# Fitting a Minibinder to a Bacterial TIR Domain

Let's begin with a tryptophan. It sat on a strand of our target, where a short strand of the binder lay alongside it. The target was a TIR domain-containing protein from the Terrabacteria group, possibly just one domain of it, and the binder had 71 residues.

Here is the target: MARRVFFSFHYQLDASRVQQIKNMGIVEGQRIVNSNEWETVKRQGDAAIQRWIDDAMKYTSCTIVLVGPQTADRKWVQYEIQHSFDKKRPIFGIYIDQLHDLRGRTTVRGKNPFSRWTIGEGANLKRLDTIIPGYDPNTSWQTPYKVILTNLEDWIEDAVRRGGVYHV

And here is the starting binder: MKIKVDEDDRMSLEEQLMLFNLLYEAIKEDKPDYSDEEIFELVRENMIKDYDFTDEEFDELLEEWEKRRKQ

Predicted complex (target, then binder):
Amino acid sequence: MARRVFFSFHYQLDASRVQQIKNMGIVEGQRIVNSNEWETVKRQGDAAIQRWIDDAMKYTSCTIVLVGPQTADRKWVQYEIQHSFDKKRPIFGIYIDQLHDLRGRTTVRGKNPFSRWTIGEGANLKRLDTIIPGYDPNTSWQTPYKVILTNLEDWIEDAVRRGGVYHV
Amino acid sequence: MKIKVDEDDRMSLEEQLMLFNLLYEAIKEDKPDYSDEEIFELVRENMIKDYDFTDEEFDELLEEWEKRRKQ
Repeated sequence: MARRVFFSFHYQLDASRVQQIKNMGIVEGQRIVNSNEWETVKRQGDAAIQRWIDDAMKYTSCTIVLVGPQTADRKWVQYEIQHSFDKKRPIFGIYIDQLHDLRGRTTVRGKNPFSRWTIGEGANLKRLDTIIPGYDPNTSWQTPYKVILTNLEDWIEDAVRRGGVYHV
Repeated sequence: MKIKVDEDDRMSLEEQLMLFNLLYEAIKEDKPDYSDEEIFELVRENMIKDYDFTDEEFDELLEEWEKRRKQ
């Protein structure tokens, strides 16, 4: 049975790349809304957006941040990272900038979405990107699509094994 | 146990211009019959809602983007 996951991503910029990962059939991700549906959600205000995110995450095993050029700075991605930690959900990232969009294009490398976060206190303070991996599928010998296809299940199981980094 | 975000991690002008360009191109492809002014309003909505820009901050960014396009 495929694990249920929540995809955290930039809808306007990266949706077609995210759909490719969903179409691999390795995981069961939330439905990717169309642009009209997204505009409707945005008009309902921040509290409604938060409830929509909370509901979509509720029964997922893992949050996967799919990183494009502006993903890390998007406030709803930041909310989704915070919410995953609050609910003790496993989380990791995958860089998707080298997947092709519908016109065959790649894009620029975005910031690591975990580098702006810290966890712990005092002498035990750590940056989150030292604990949570952001996987880079760009290799010289396989396409990014094939790297993700081959490794996604293992990356999820590693995240589940880590839990919510409760030992930090 | 709680995570904290680094509030000093603000977008630079160059990052803001890149965001603008990416949104402009994506919207133009989705709505090819829209005028630049119509596209700019959709970019404005995105940046205000998704990145907490004010209208004033967006107006300043658009002015800078237009200056650079003429060069």

Every structure and outcome here was predicted by computer, and none was tested experimentally.

That tryptophan was the target's W117. Beyond the strand, the binder's first helix lay across target L13, P69 and Q70, and its second faced a charged patch including K42, R74 and K75. At each step, a script made substitutions in the template, meaning the best design so far, and the variant was compared with it.

## 1. I3Y

I3Y, in the binder's strand, was predicted to have a neutral influence on binding. Isoleucine had nestled against target I81, Q82, F85, W117 and I119. Tyrosine kept Q82 and the two aromatics but gave up both isoleucines, while hydrogen bonds appeared elsewhere. The patch apparently accepted a ring without rewarding it, and the template stayed.

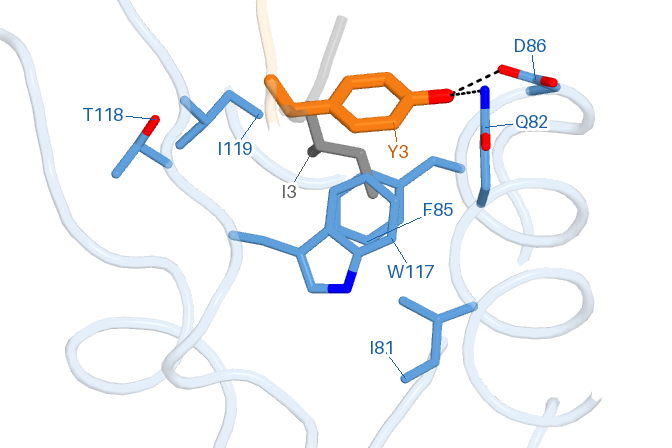
I3Y near target F85, W117 and I119, with the old side chain gray, the new one orange and target residues blue. Dashes in these pictures mark polar contacts in a single prediction; the text follows the consensus of the predictions, so the two can differ.

## 2. D50Y

After D50Y, in the second helix, the binder was predicted to bind more loosely. Aspartate had formed a salt bridge with target R74, and its backbone had hydrogen-bonded to that of K75. The variant could not be placed reliably, so we can only infer that losing the charge, adding bulk, or both, upset this spot. It was dropped.

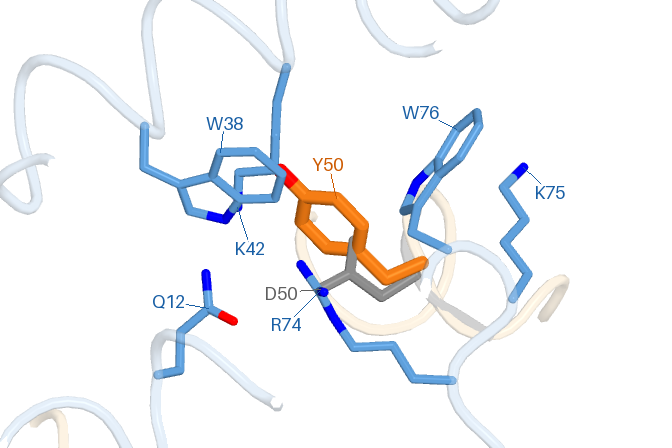
D50Y laid onto the earlier design's pose, near target R74, K75 and W76.

## 3. I3V

For the I3V variant, back on the strand, predicted binding persisted unchanged. The shorter valine still reached target F85, W117 and I119, though no longer I81 or Q82. Notice that all three side chains tried here touched F85 and W117, which may have been the essential part. The template kept isoleucine.

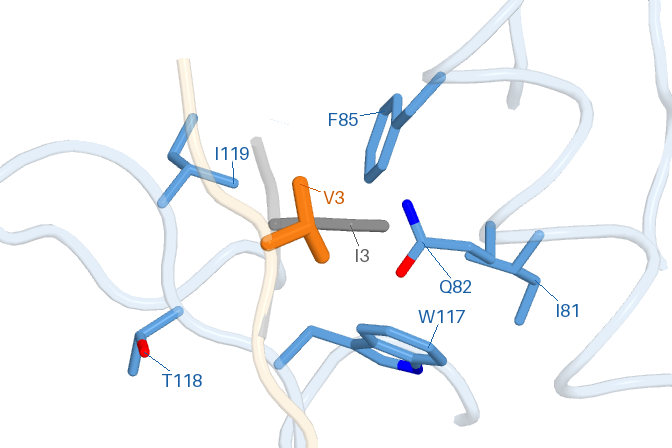
I3V beside target F85, W117 and I119.

## 4. A26M

A26M, in the first helix, disfavored binding in the prediction. Alanine had only grazed target Q12 and L13, and with methionine no dependable binding arrangement emerged. Perhaps there was no room for a long side chain, so a light contact need not mean an empty pocket. Alanine stayed.

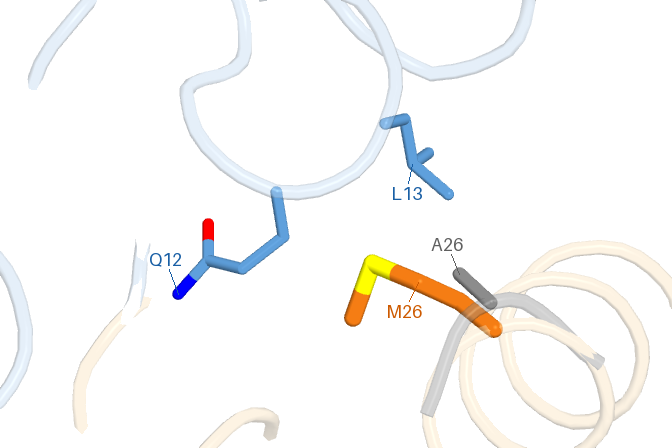
A26M next to target Q12 and L13.

## 5. K4H

After K4H, on the strand, the binder was expected to bind as before. Both lysine and histidine hydrogen-bonded to target T118 backbone to backbone, which plausibly explains why the side chain mattered little. A few nearby contacts came and went, and the template was unchanged.

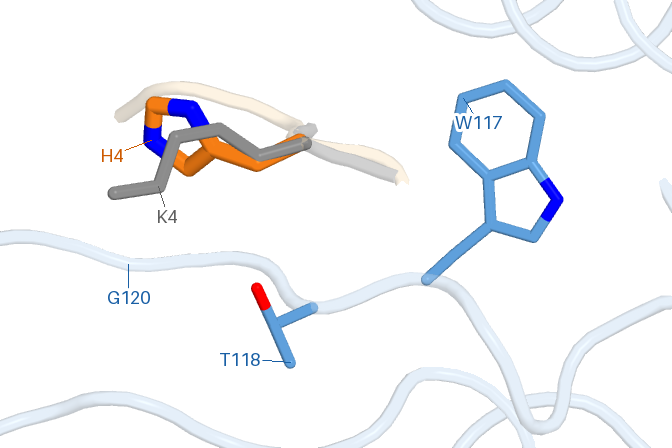
K4H alongside target W117, T118 and G120.

## 6. N46D

For the N46D variant, in the second helix, computed binding improved a great deal. Asparagine had rested on target Q12 and hydrogen-bonded to it. Aspartate instead formed a salt bridge with target K42. The two side chains are nearly the same size, so the likely cause was negative charge arriving in a positive neighborhood. Elsewhere, binder D9 lost both a salt bridge to target R116 and an unfavorable approach to D73. This became the template.

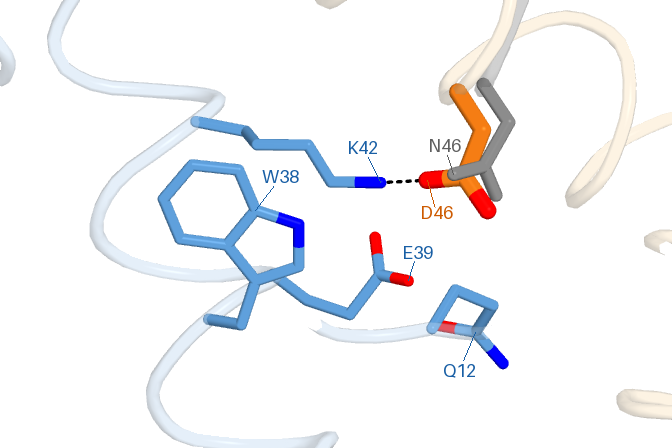
N46D among target Q12, W38, E39 and K42.

## 7. V5I

V5I, on the strand, was predicted to favor binding. Valine had leaned on target R116 and W117. Isoleucine kept both and also reached Q78, and binder D9 settled against R116. The extra carbon presumably filled a little space while preserving the branched shape that suits strands. It was carried forward.

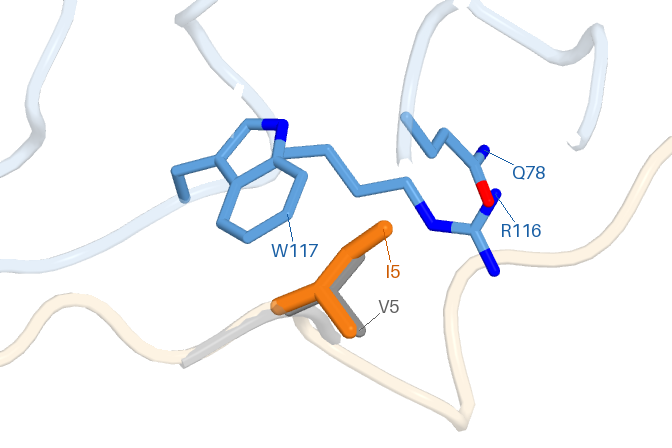
I5 replacing V5 beside target Q78, R116 and W117.

## 8. L22M

After L22M, in the first helix, the binder was predicted to bind tighter. Leucine had covered target L13 and P69, and methionine extended that coverage to Q70. A longer, more flexible hydrophobic chain may have followed this surface better, even though binder K49 lost a hydrogen bond to target K75. The template took it on.

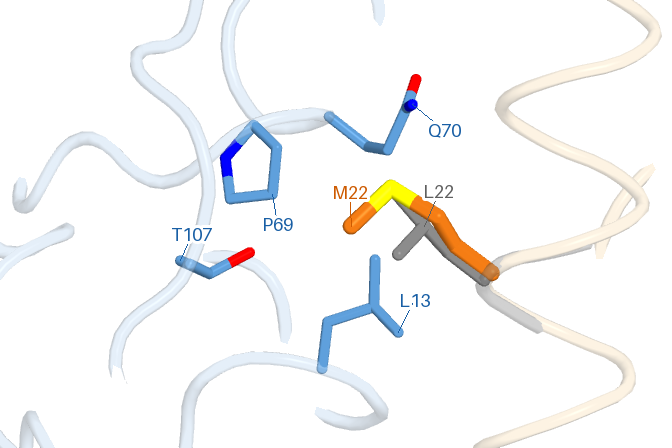
L22M against target L13, P69 and Q70.

## 9. M18I, L23W, A26D and Y51M

For the variant combining M18I, L23W and A26D in the first helix with Y51M in the second, modelled binding deteriorated sharply. In the template, M18 had touched target V108, L23 had covered Q12 and L13, and A26 had brushed the same pair. Y51 had hydrogen-bonded to target H10 and the Q70 backbone while lying against D73 and R74.

The variant had no trustworthy placement. Methionine could not replace tyrosine's hydroxyl, and tryptophan or aspartate might have crowded L13, but no single substitution could be blamed. All were discarded.

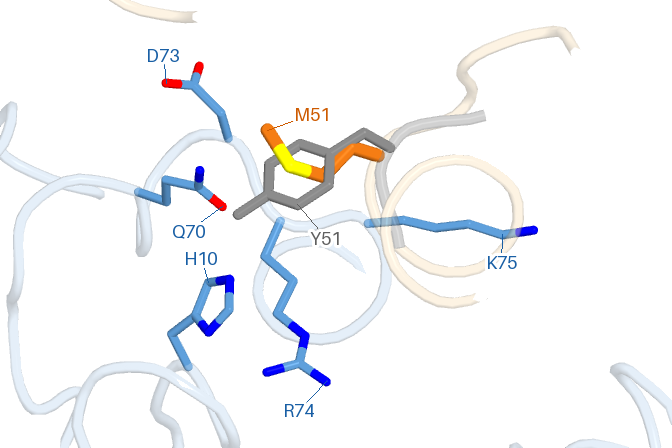
Y51M near target H10, Q70, D73 and R74.

## 10. D9Y, K31R, E45M and K49H

Together, D9Y and K31R in loops and E45M and K49H in the second helix were predicted to favor binding. D9 had contacted target R116. Tyrosine still lay on it, but also lay against D73 and hydrogen-bonded to D73 and K111. R31 kept lysine's salt bridge to target E39 and added a hydrogen bond to N36.

M45 exchanged glutamate's salt bridge with target R43 for packing against K42 and R43. H49 remained against target K42 and I49, traded a salt bridge with the target's D46 for a hydrogen bond, and lost a bond to the Q44 backbone. The richer contacts at 9 and 31 were plausible contributors, but the credit belonged to the group, which entered the template whole.

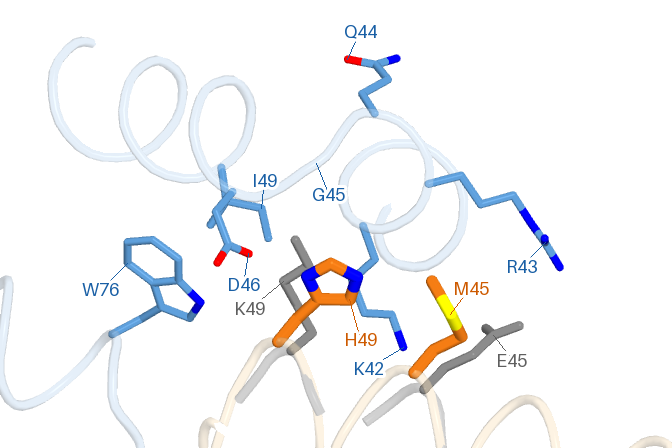
K49H and E45M near target K42, R43, D46 and I49.

## 11. E29L

After E29L, in the first helix, the binder was expected to bind as before. Glutamate had formed salt bridges with target R103 and R105, whereas leucine merely rested on R103. Not every salt bridge counted, then, perhaps because water competed for these charges. The template kept glutamate.

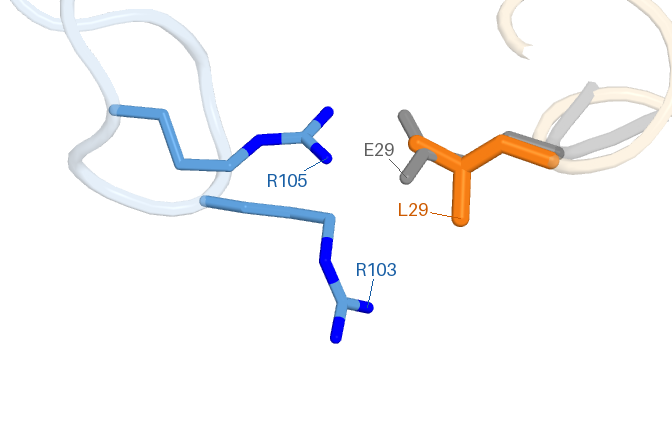
E29L facing target R103 and R105.

## 12. M45Q

For the M45Q variant, in the second helix, computed binding persisted unchanged. Methionine had lain along target K42 and R43, while glutamine made no lasting contact. That suggested methionine's packing had contributed little to the gain in step 10. With nothing gained by replacing it, methionine stayed.

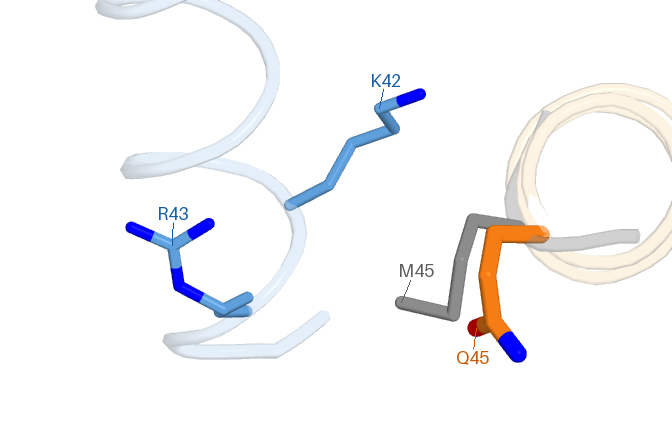
M45Q near target K42 and R43.

## 13. L42F

L42F, also in the second helix, had a neutral influence on predicted binding. Leucine and phenylalanine both rested on target E39. A larger ring found no new partner, and a charged neighbor presumably offered it little. Leucine remained.

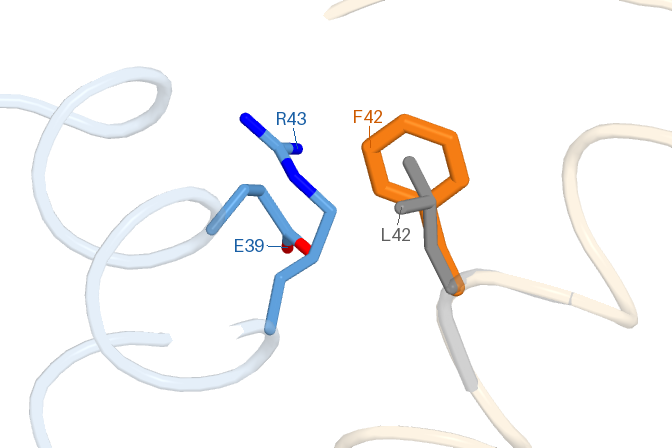
L42F beside target E39 and R43.

## 14. D46E

After D46E, in the same helix, the binder was predicted to bind about as tightly as before. Glutamate preserved the salt bridge with target K42 and added a hydrogen bond to W38, without evident benefit. Now recall step 6: with either acid doing equally well, charge seemed to matter more than length. The template kept aspartate.

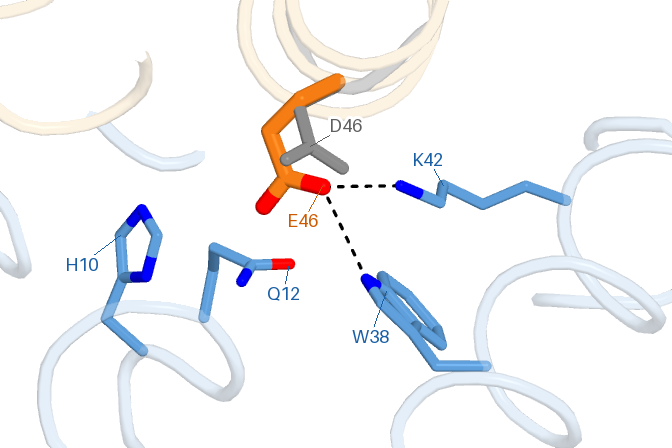
Binder D46E near target Q12, W38 and K42.

## 15. I3T, M18H, L19E and H49Y

For the variant with I3T on the strand, M18H and L19E in the first helix, and H49Y in the second, predicted binding deteriorated greatly. Threonine kept target F85, W117 and I119 but lost I81, Q82 and L128. Position 18 hardly met the target before or after. E19 stayed on target Q70, as leucine had, and gained a hydrogen bond to H10 and a salt bridge with R74. Y49 lost histidine's contacts with target I49 and D46.

Valine had tolerated a similar loss of reach, so any harm from threonine might have come from its polarity. Binder M22 and L23 also lost some packing. The causes could not be separated, and the variant was set aside.

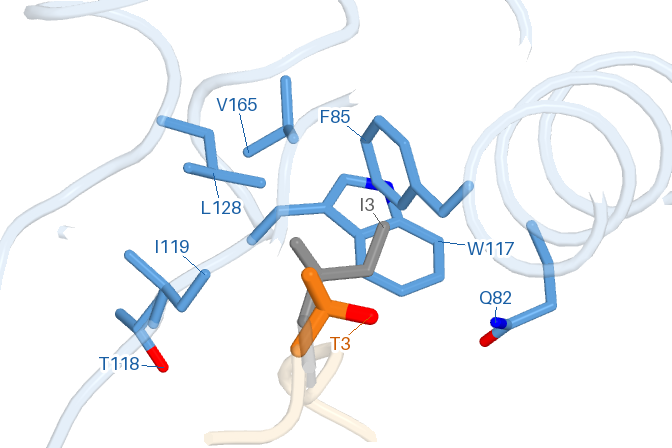
I3T near target F85, W117, I119 and L128.

## 16. M1I, L19Y, D30Y and D52Y

Combined, M1I at the N terminus, L19Y and D30Y in the first helix, and D52Y in a loop strongly disfavored binding in the prediction. I1 still touched target I119, but packed against Y166 where methionine had made a backbone hydrogen bond. Y19 added bonds to target Q70 and D73, while binder M22 lost its contact with Q70. Y30 exchanged a hydrogen bond to target S35 for packing. Y52 gave up the salt bridge with target K75, but escaped the like charge of the target's D46 and hydrogen-bonded to Q78.

These mixed changes did not readily explain so large a drop, and the template stood.

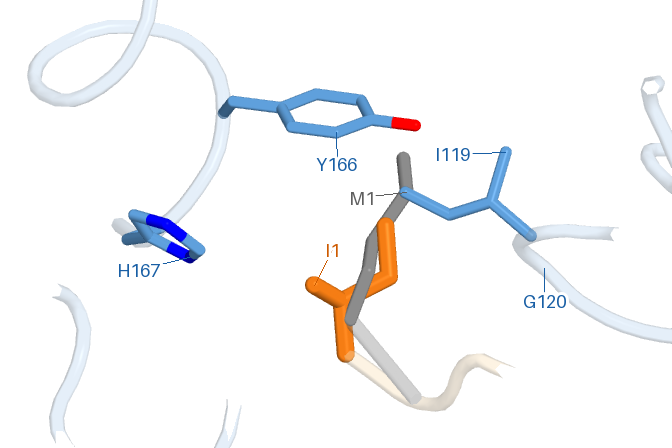
M1I beside target I119, G120 and Y166.

## What this target wanted

The best design came from step 10 and was predicted to bind far better than the start, with a confidently modelled interface. It carried V5I, D9Y, L22M, K31R, E45M, N46D and K49H.

Here is its sequence: MKIKIDEDYRMSLEEQLMLFNMLYEAIKEDRPDYSDEEIFELVRMDMIHDYDFTDEEFDELLEEWEKRRKQ

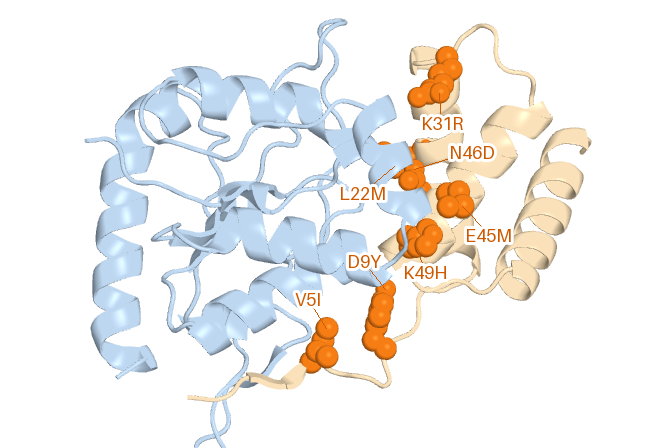
The final complex, with the target pale blue, the binder pale orange and side chains that differ from the start as orange spheres.

So what should you take away? The predictions favored a binder strand paired with the target's backbone from R116 to G120, with a hydrophobic or aromatic residue at 3 against F85 and W117, and isoleucine at 5. On the first helix, they favored methionine at 22, spanning target L13, P69 and Q70, and small alanine at 26.

On the second helix, they favored negative charge: either acid at 46 for target K42, and aspartate at 50 for R74. Y9, R31 and H49 were supported only as part of a group, and Y51 was well connected but never tested alone. Binder positions 4, 29, 42 and 45 tolerated the single substitutions tried.

The predictions argued against bulk at 26 and against trading the acid at 50 for a ring. They also suggested caution at 19, where both replacements made new polar bonds yet belonged to much poorer variants.